# Refining an antibody against a Pedobacter cryoconitis carrier domain

The target is a carrier domain-containing protein from Pedobacter cryoconitis, possibly just one domain of it.

Target sequence: MIKTRDRVVTILNEVIESDYAELNKLEISDDEKLRAITSESMVALIFVTTLEDEFSIEFNDDEIDIAFFNSIDYLAETVDGHLNQ

Starting antibody Fv: VH: EVQLVESGGGLIQPGGSLRLSCSASEFTLSNYFMTWVRQAPGKGLEWVSIILTNGRTRYADSVKGRFSISRDDSRNTLYLQMNSLRAEDTAVYYCARLHNGELDFFGALALDIWGQGTMVTVSS VL: QSALTQPPSASGSPGQSVTISCTGTRSNIGRFNFVSWYQQHPGKAPKLIISEVSKRPSGVPARFSGSKSGNRASLTVSGLQTEDEADYYCSSGEFFRSRYVFGTGTKVTVL

Predicted starting complex, target first:
């Protein structure tokens, strides 16, 4: 079984590979990558919509804020909150 | 010039289907998020649907399940398939390009290029 | 989801200023800088005049300005000219939830 956190990281790296590959030239953590995509609004939108489709969930607009993009663990908890509904 | 041209509108009976086309000139359609917006006669603007650069789509609640947005990258053309049409779908349909904002988180949800529209009339 | 609320009309003489309000909620106007404004002349497609609350695209005259405070955005047309007579729409949205909305529209008349 693949944990929610690992699936979120996989999706993040796939979106970066496709739509923000310059981040792969930096030696930064997954949390830092997550924060960095907020500098590109189209990349952030692609990431959120990909999460929704891959997990079959819909985020509330109130959930999609700076905290949403601050840490993988926080994001995985948010996704788990929707999956346990 | 950078241009969008809609076609495929016409008169159709309730319950019918129609497909709209939107041809893009002088830019690559698949590099942008693309939208459909409609305007009923004498009324305001209403967002209908969006397709993202990766092909994922979203719809207004009023059309979800009946309308489908798609694109053909080889023809640089956007489509809106409209099924189960109702009288309230009567409108001018515009395709529009989403401008990519650069400096603000989620700040670039502006439609910078619009077509001139195509009229859809749903009447018995 | 309700449309954003705009006054149905506004008017001014050439050279005056007109301000159009666009009232929404915390989730569609208050929290984010998604507000845009569109100008539409009769029989024509809308044209973007303000994005990201206050940014003017290239080619839009400096007499158009935008702002927001709380859940209310505003478009001001200063130095009003006859060609500014048109319908004006704000927009904003909760894009991720397919709740992109336009305002109800304001007809500006130049006297």
């Amino acid at each position: 079984m693949i944990k929610t956190r690992d699936r979120v990281v996989t999706i993040l790296n796939e979106v970066i590979e496709s739509d923000y590959a310059e981040l792969n030239k930096l030696e930064i953590s997954d949390d830092e990558k997550l924060r960095a995509i907020t500098s590109e609004s189209m990349v952030a939108l692609i990431f959120v919509t990909t999460l929704e489709d891959e997990f079959s969930i819909e985020f509330n607009d109130d959930e999609i804020d700076i905290a949403f993009f601050n840490s993988i663990d926080y994001l995985a908890e948010t996704v788990d909150g929707h999956l346990n509904q | 010039e950078v241009q969008l041209v809609e076609s495929g509108g016409g008169l159709i009976q309730p319950g019918g289907s129609l497909r709209l086309s939107c041809s893009a000139s002088e830019f690559t359609l698949s590099n942008y998020f693309m939208t459909w917006v409609r305007q009923a006669p004498g009324k305001g603007l209403e967002w209908v649907s969006i397709i993202l650069t990766n092909g994922r789509t979203r719809y207004a609640d009023s059309v979800k399940g009946r309308f489908s947005i798609s694109r053909d990258d080889s023809r640089n053309t956007l489509y809106l398939q409209m099924n189960s049409l109702r009288a309230e779908d009567t409108a001018v349909y515009y395709c529009a390009r989403l401008h990519n904002g650069e400096l603000d988180f989620f700040g670039a949800l502006a439609l910078d290029i619009w077509g001139q529209g195509t009229m859809v009339t749903v009447s018995s | 989801q309700s449309a954003l609320t705009q006054p149905p009309s506004a008017s001014g003489s050439p050279g005056q200023s007109v301000t159009i309000s666009c009232t929404g909620t915390r989730s569609n106007i208050g929290r984010f800088n998604f507000v845009s404004w569109y100008q539409q002349h009769p029989g024509k497609a809308p044209k973007l005049i303000i994005s990201e609350v206050s940014k003017r695209p290239s080619g839009v005259p400096a007499r158009f300005s935008g702002s927001k405070s709380g859940n209310r955005a505003s478009l001001t047309v200063s130095g009003l000219q006859t060609e500014d007579e048109a319908d004006y729409y704000c927009s904003s949205g909760e894009f991720f939830r397919s709740r992109y909305v336009f305002g109800t529209g304001t007809k500006v008349t130049v006297l």

Numbering runs sequentially along each chain. H: and L: mark the antibody's heavy and light chains, and residues without a prefix belong to the target.

The site centers on a helical surface bearing Met42, Leu45, Ile46 and Thr49, bordered by acidic residues including Glu52, Asp53, Asp61 and Asp65. Every structure and binding effect described here is a computational prediction, not a measurement. Each round mutates the reference, the best design so far, and is compared with it.

## Round 1: glycine in place of H:Asp104, methionine in place of L:Phe96

In CDR-H3, H:Asp104 grazes Ser41, while L:Phe96 in CDR-L3 rests on Val48 and Ile64. Applied to the reference, the pair is predicted to favor binding, and both mutations are kept.

The methionine retains both partners and adds Leu45. The glycine backbone hydrogen-bonds to Ser41, and neighboring H:Phe105 gains a backbone bond with Thr38. A more adaptable hydrophobic side chain could help, as could removing negative charge near an acidic target.

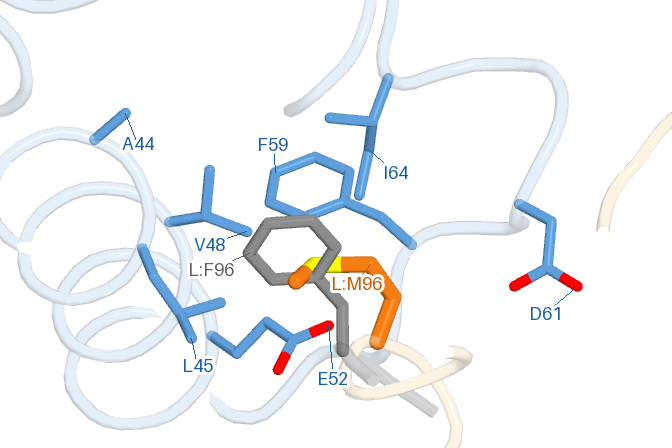
Methionine in place of L:Phe96 near Leu45, Val48 and Ile64, with the old side chain gray, the new one orange and target residues blue. Each close-up shows one of several predicted models, with close polar atoms joined by dashes; the description keeps to bonds found in a majority of the models.

## Round 2: leucine in place of H:Ala110

This CDR-H3 alanine has no lasting contact with the target. In the model, leucine here seems favorable to binding, and it joins the reference.

The leucine makes no steady contact either, but H:Phe106 gains a backbone hydrogen bond with Thr38 and packing against Ala44. The H:Gly104–Ser41 bond and L:Met96–Val48 contact disappear. The benefit is probably indirect, through the loop's shape.

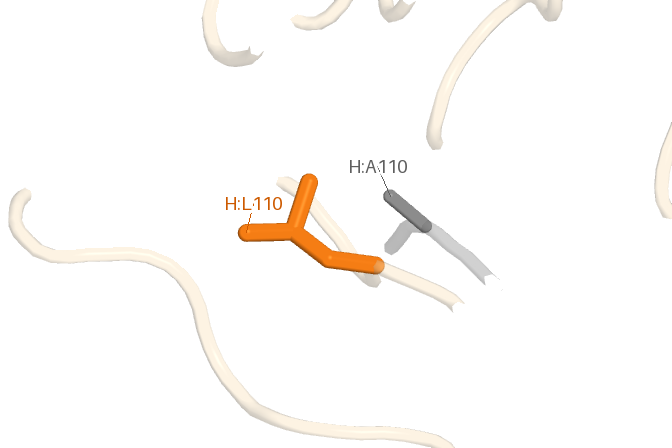
Leucine in place of H:Ala110, with no target residue close enough to draw.

## Round 3: aspartate in place of H:Ala108

H:Ala108, also in CDR-H3, only brushes Ser41. Aspartate is modeled here, and it appears to leave binding essentially unaffected, so the reference stands.

Its backbone hydrogen-bonds to Ser41, while H:Asn100 loses a bond to that serine. Such exchanges may cancel out.

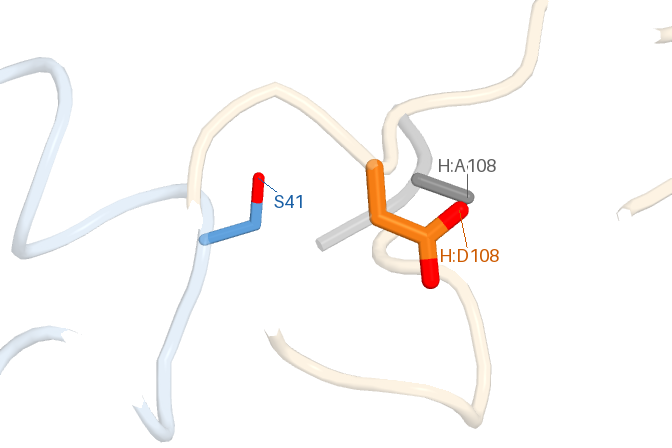
Aspartate in place of H:Ala108, beside Ser41.

## Round 4: glutamine in place of H:Arg56, phenylalanine in place of H:Arg58, serine in place of H:Gly104

The two CDR-H2 arginines form salt bridges, H:Arg56 with Asp53 and Glu54, and H:Arg58 with Glu52 and Asp53. H:Gly104 skims Thr38 and Ser39. Together, the mutations are predicted to disfavor binding strongly and are discarded.

The model finds no reliable placement for this variant. Removing both positive charges from an acidic patch is a likely cause, though the serine may contribute.

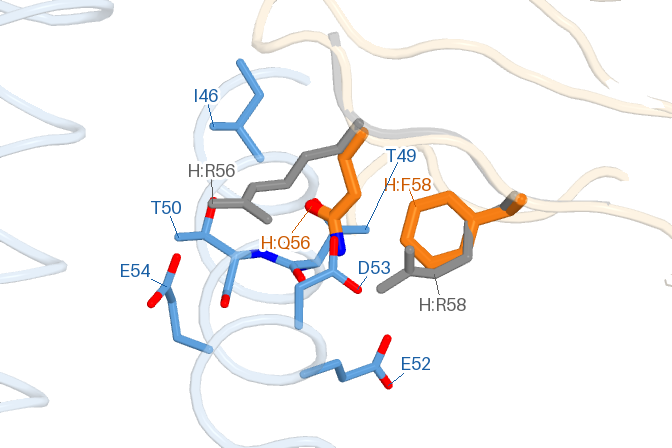
Glutamine in place of H:Arg56 and phenylalanine in place of H:Arg58, laid onto the earlier pose near Glu52, Asp53 and Glu54.

## Round 5: tyrosine in place of H:Leu52, proline in place of H:Ala108

H:Leu52 in CDR-H2 lies against Ile46 and Thr49, and H:Ala108 grazes Ser41. Computationally, the pair seems highly unfavorable to binding, and the reference stays.

Tyrosine keeps only Thr49, proline makes no steady contact, and H:Gly107 loses its backbone bond to Ser41. The ring may fit the helix poorly, or proline may distort CDR-H3.

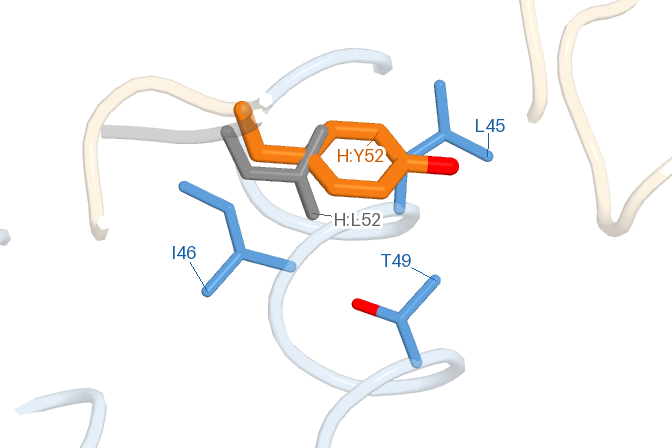
Tyrosine in place of H:Leu52, near Leu45, Ile46 and Thr49.

## Round 6: aspartate in place of L:Phe95

This CDR-L3 phenylalanine packs against Leu45. The modeled aspartate appears to impair binding and is dropped.

It sits against Asp61, so a hydrophobic contact gives way to two neighboring negative charges that probably repel.

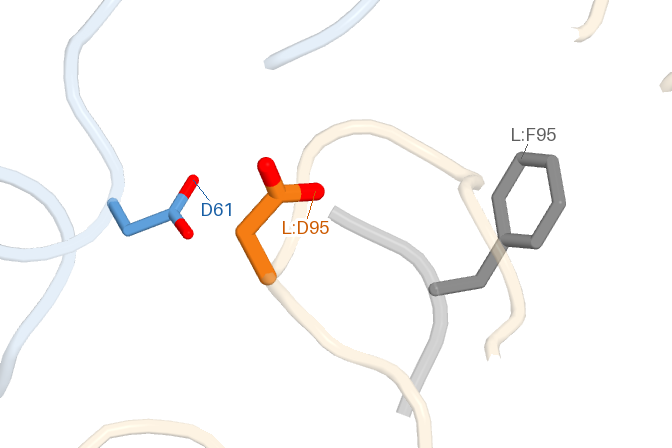
Aspartate in place of L:Phe95 beside Asp61, with the old binder laid onto the new pose.

## Round 7: lysine in place of H:Arg56, tyrosine in place of H:Phe105

Besides bridging to Asp53 and Glu54, H:Arg56 hydrogen-bonds to Thr50. H:Phe105 touches Thr38 and Ile66. Applied together, the mutations are expected to disfavor binding, and neither is kept.

Tyrosine preserves the ring's contacts. Lysine retains the Asp53 salt bridge but loses the Glu54 bridge and Thr50 bond. Arginine's branched tip may matter beyond its charge, although the tyrosine cannot be cleared.

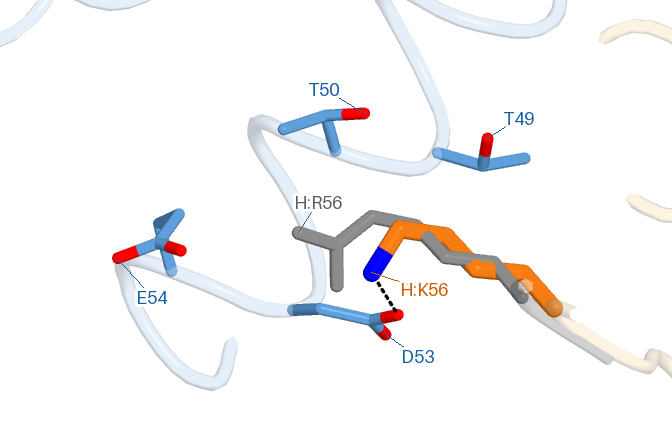
Lysine in place of H:Arg56, near Thr50, Asp53 and Glu54.

## Round 8: phenylalanine in place of H:His99, tyrosine in place of H:Gly104

H:His99 in CDR-H3 has no steady target contact, and H:Gly104 just reaches Thr38 and Ser39. The combination seems very unfavorable to predicted binding and is set aside.

Neither ring engages the target, and H:Phe106 loses its backbone bond with Thr38. The added bulk may disturb the loop.

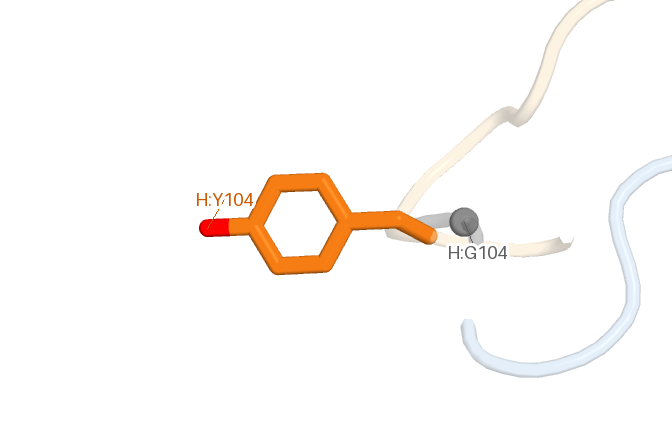
Tyrosine in place of H:Gly104, with no target residue near enough to show.

## Round 9: leucine in place of L:Glu94, glycine in place of L:Ser98

Neither CDR-L3 residue consistently touches the target in the reference. Modeled together, the mutations appear to enhance binding, and both are carried forward.

Leucine grazes Asp61, and glycine grazes Leu45 and Thr49. L:Arg97 gains salt bridges with Glu52 and Glu58 and packs against Ile64. Less negative charge or a more pliable loop could explain the gain.

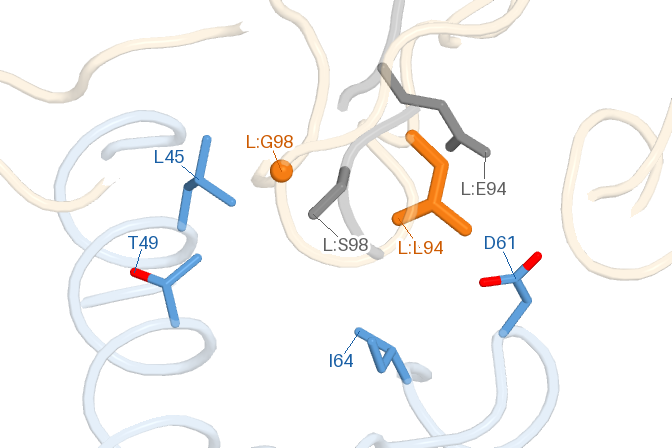
Leucine in place of L:Glu94 and glycine in place of L:Ser98, near Leu45, Thr49 and Asp61.

## Round 10: glycine in place of H:His99, aspartate in place of H:Ala108

H:His99 still lacks steady contacts, while the H:Ala108 backbone now hydrogen-bonds to Ser41. The pair is predicted to be roughly binding-neutral, leaving the reference unchanged.

Glycine stays out of contact, and aspartate preserves the bond, which does not involve its side chain.

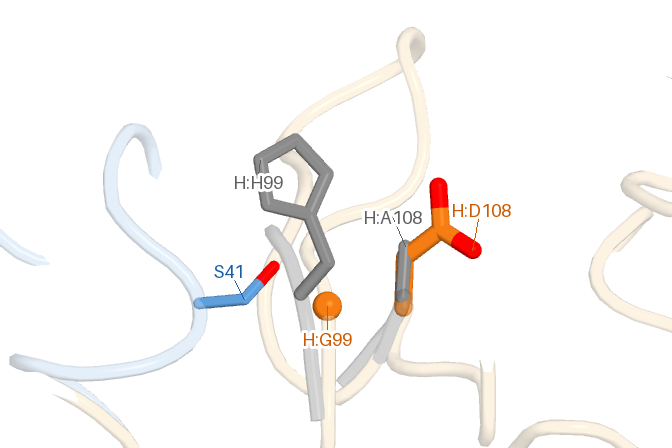
Glycine in place of H:His99 and aspartate in place of H:Ala108, with Ser41.

## Round 11: aspartate in place of H:Ala108, tyrosine in place of L:Phe32, alanine in place of L:Tyr100

H:Ala108 bonds to Ser41 through its backbone, L:Phe32 in CDR-L1 leans on Asp65, and L:Tyr100 in CDR-L3 has no steady contact. In the model the trio seems favorable to binding, and it becomes the reference.

L:Tyr32 keeps the packing and adds hydrogen bonds to Asp65 and the Ile66 backbone. The other new residues make no lasting contact, and L:Arg97 loses its bridges to Glu52 and Glu58. The added hydroxyl is a plausible source of the gain, but it is not tested alone.

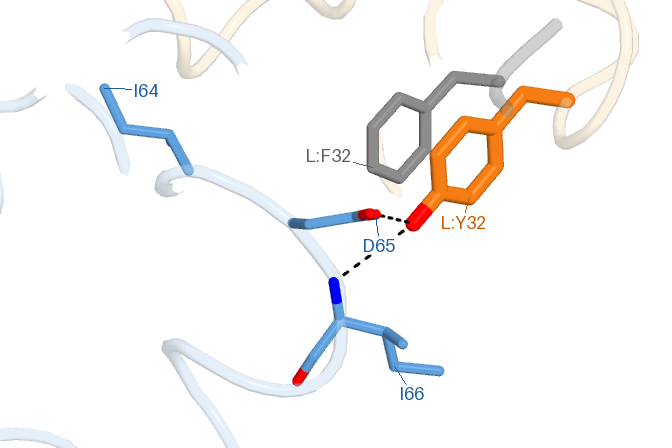
Tyrosine in place of L:Phe32, beside Ile64, Asp65 and Ile66.

## Round 12: lysine in place of H:Ile50, serine in place of L:Gly98

Both H:Ile50 in CDR-H2 and L:Gly98 lightly touch Leu45. The modeled pair appears to impair binding severely and is rejected.

Lysine merely brushes Leu45 and forms no salt bridge, while serine loses contact. Since earlier references carry this serine, an unpaired charge beside a hydrophobic surface is the likelier culprit.

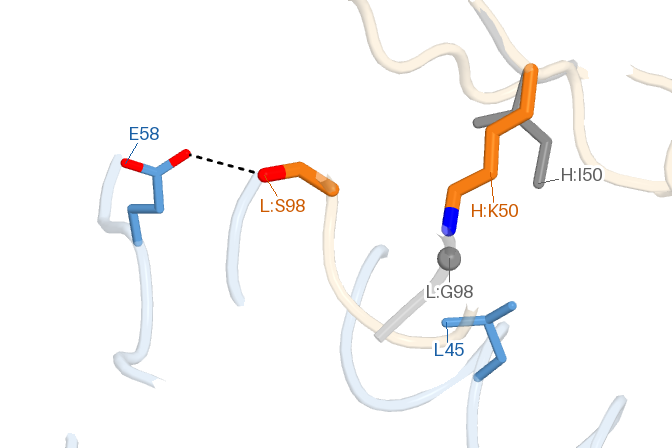
Lysine in place of H:Ile50 and serine in place of L:Gly98 near Leu45 and Glu58, with the old binder laid onto the new pose.

## Round 13: tryptophan in place of L:Arg97, methionine in place of L:Gly98

L:Arg97 packs against Asp61 and Ile64 and hydrogen-bonds to both backbones, while L:Gly98 skims Leu45. These mutations are predicted to disfavor binding sharply, so the reference holds.

No trustworthy binding arrangement emerges. Losing arginine's polar tip and crowding the loop are both possible causes.

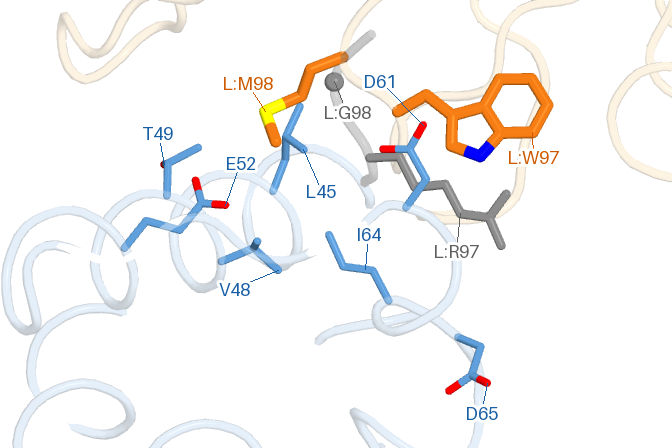
Tryptophan in place of L:Arg97 and methionine in place of L:Gly98, near Leu45, Asp61 and Ile64.

## Round 14: glutamine in place of H:Asn54, asparagine in place of H:Gly104, glycine in place of L:Arg99

H:Asn54 in CDR-H2 touches Ile46, H:Gly104 grazes Thr38, Ser39 and Ser41, and L:Arg99 in CDR-L3 forms a salt bridge with Asp61. The set seems highly unfavorable to computed binding and is not adopted.

Glutamine keeps Ile46 and asparagine meets Ser39, but the antibody shifts, and both the salt bridge and the H:Gly107–Ser41 bond vanish. Lost charge pairing or a less flexible CDR-H3 could be responsible.

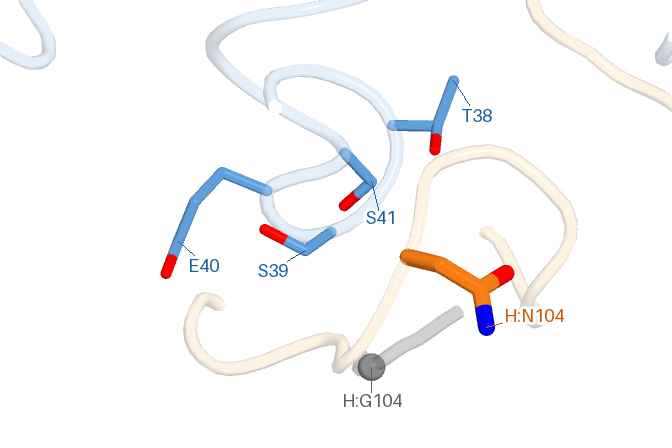
Asparagine in place of H:Gly104, near Thr38, Ser39 and Ser41.

## Round 15: threonine in place of H:Phe106

This CDR-H3 phenylalanine packs against Thr38 and Ile66 and shares a backbone hydrogen bond with Thr38. Threonine, modeled alone, appears to impair binding greatly and is discarded.

It only grazes Ser41, and L:Tyr32 also loses its bond to Asp65. Threonine is probably too small to span the surface that the ring covers.

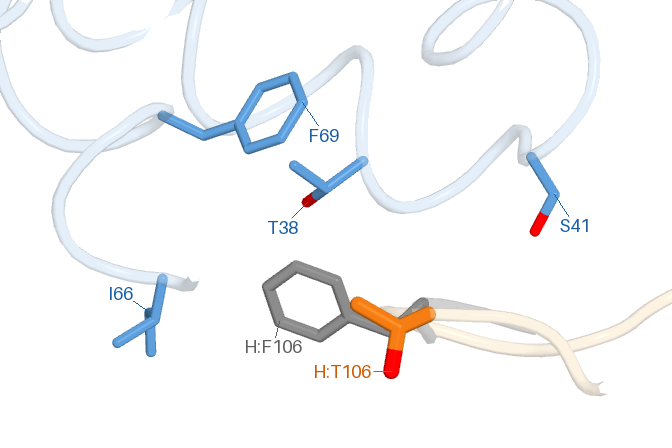
Threonine in place of H:Phe106, near Thr38, Ser41 and Ile66.

## Round 16: histidine in place of H:Arg56, lysine in place of H:Asn100, serine in place of L:Arg97

H:Arg56 bonds to Thr50 and bridges to Asp53, H:Asn100 rests on Met42, and L:Arg97 holds Asp61 and Ile64. Applied to the reference, the three are expected to disfavor binding heavily, and none is retained.

Histidine hydrogen-bonds to Thr50 and Asp53 without a salt bridge, and H:Arg58 loses its own bridge to Asp53. Lysine stays on Met42, while serine scarcely reaches Asp61. Weakening two polar anchors at once may explain the drop.

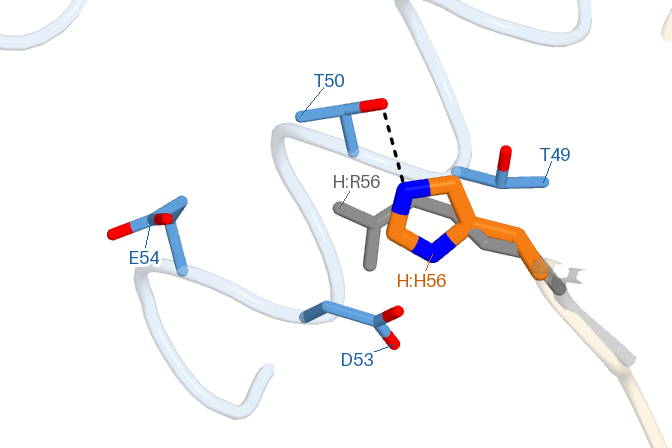
Histidine in place of H:Arg56, near Thr49, Thr50 and Asp53.

## Round 17: isoleucine in place of L:Arg97

The arginine both packs against Asp61 and Ile64 and bonds to their backbones. In the model, isoleucine seems strongly unfavorable to binding, and the reference remains.

The packing survives, but both hydrogen bonds go, as does the L:Tyr32–Asp65 bond. This single mutation suggests that hydrophobic contact cannot replace arginine's hydrogen-bond donors.

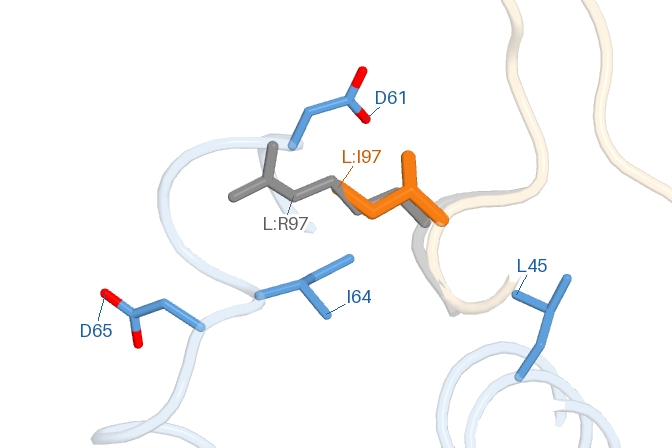
Isoleucine in place of L:Arg97, beside Asp61 and Ile64.

## Round 18: asparagine in place of L:Phe95, phenylalanine in place of L:Met96

L:Phe95 now lies on Ser41 and Met42, and L:Met96 on Ala44, Leu45 and Phe69. The modeled pair appears to impair binding and is not kept.

Asparagine trades that packing for a hydrogen bond to Asp61, while phenylalanine swaps Phe69 for Ile64. As in round 6, a polar residue at L:95 may be a poor substitute for the ring, though the other mutation could contribute.

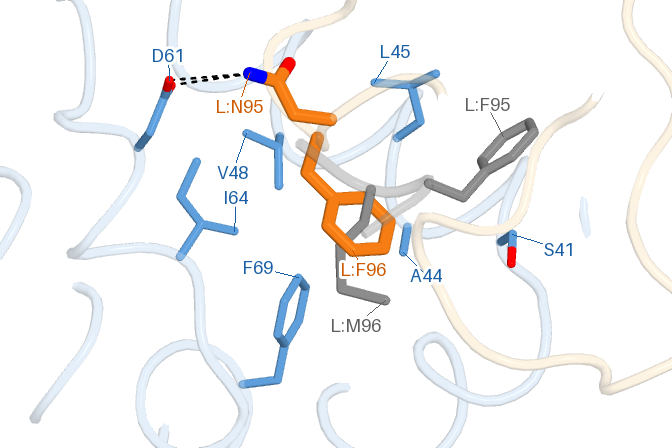
Asparagine in place of L:Phe95 and phenylalanine in place of L:Met96, near Ser41, Leu45, Asp61 and Phe69.

## The resulting design

The best design comes from round 11 and carries H:Gly104, H:Asp108, H:Leu110, L:Tyr32, L:Leu94, L:Met96, L:Gly98 and L:Ala100. It is predicted to bind far better than the starting antibody, with a confidently modeled interface.

Final sequence: VH: EVQLVESGGGLIQPGGSLRLSCSASEFTLSNYFMTWVRQAPGKGLEWVSIILTNGRTRYADSVKGRFSISRDDSRNTLYLQMNSLRAEDTAVYYCARLHNGELGFFGDLLLDIWGQGTMVTVSS VL: QSALTQPPSASGSPGQSVTISCTGTRSNIGRYNFVSWYQQHPGKAPKLIISEVSKRPSGVPARFSGSKSGNRASLTVSGLQTEDEADYYCSSGLFMRGRAVFGTGTKVTVL

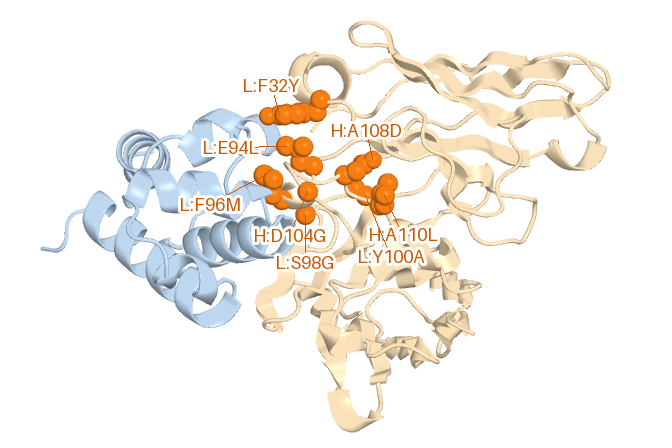
The final complex, with the target pale blue, the binder pale orange and side chains that differ from the start as orange spheres.

## What this target wants from a binder

The predictions favor hydrophobic cover for the central helix. H:Phe33, H:Leu52, L:Phe95 and L:Met96 together cover Met42, Ala44, Leu45 and Ile46, while H:Phe106 supplies a large ring against Thr38 and Ile66.

At the acidic rim they favor arginine: H:Arg56 and H:Arg58 at Glu52 and Asp53, L:Arg97 at the Asp61 and Ile64 backbones, and L:Arg99 at Asp61. L:Arg31 and L:Tyr32 complement Asp65. The clearest evidence is for H:Phe106, L:Phe95 and L:Arg97, each mutated alone.

Loop shape also seems to count. Leucine at H:110 is favored without any steady target contact, and every variant replacing H:Gly104 fares poorly, though always alongside other mutations. The predictions argue against acidic side chains facing Asp61, unpaired charge beside Leu45, and giving up an anchoring ring or arginine.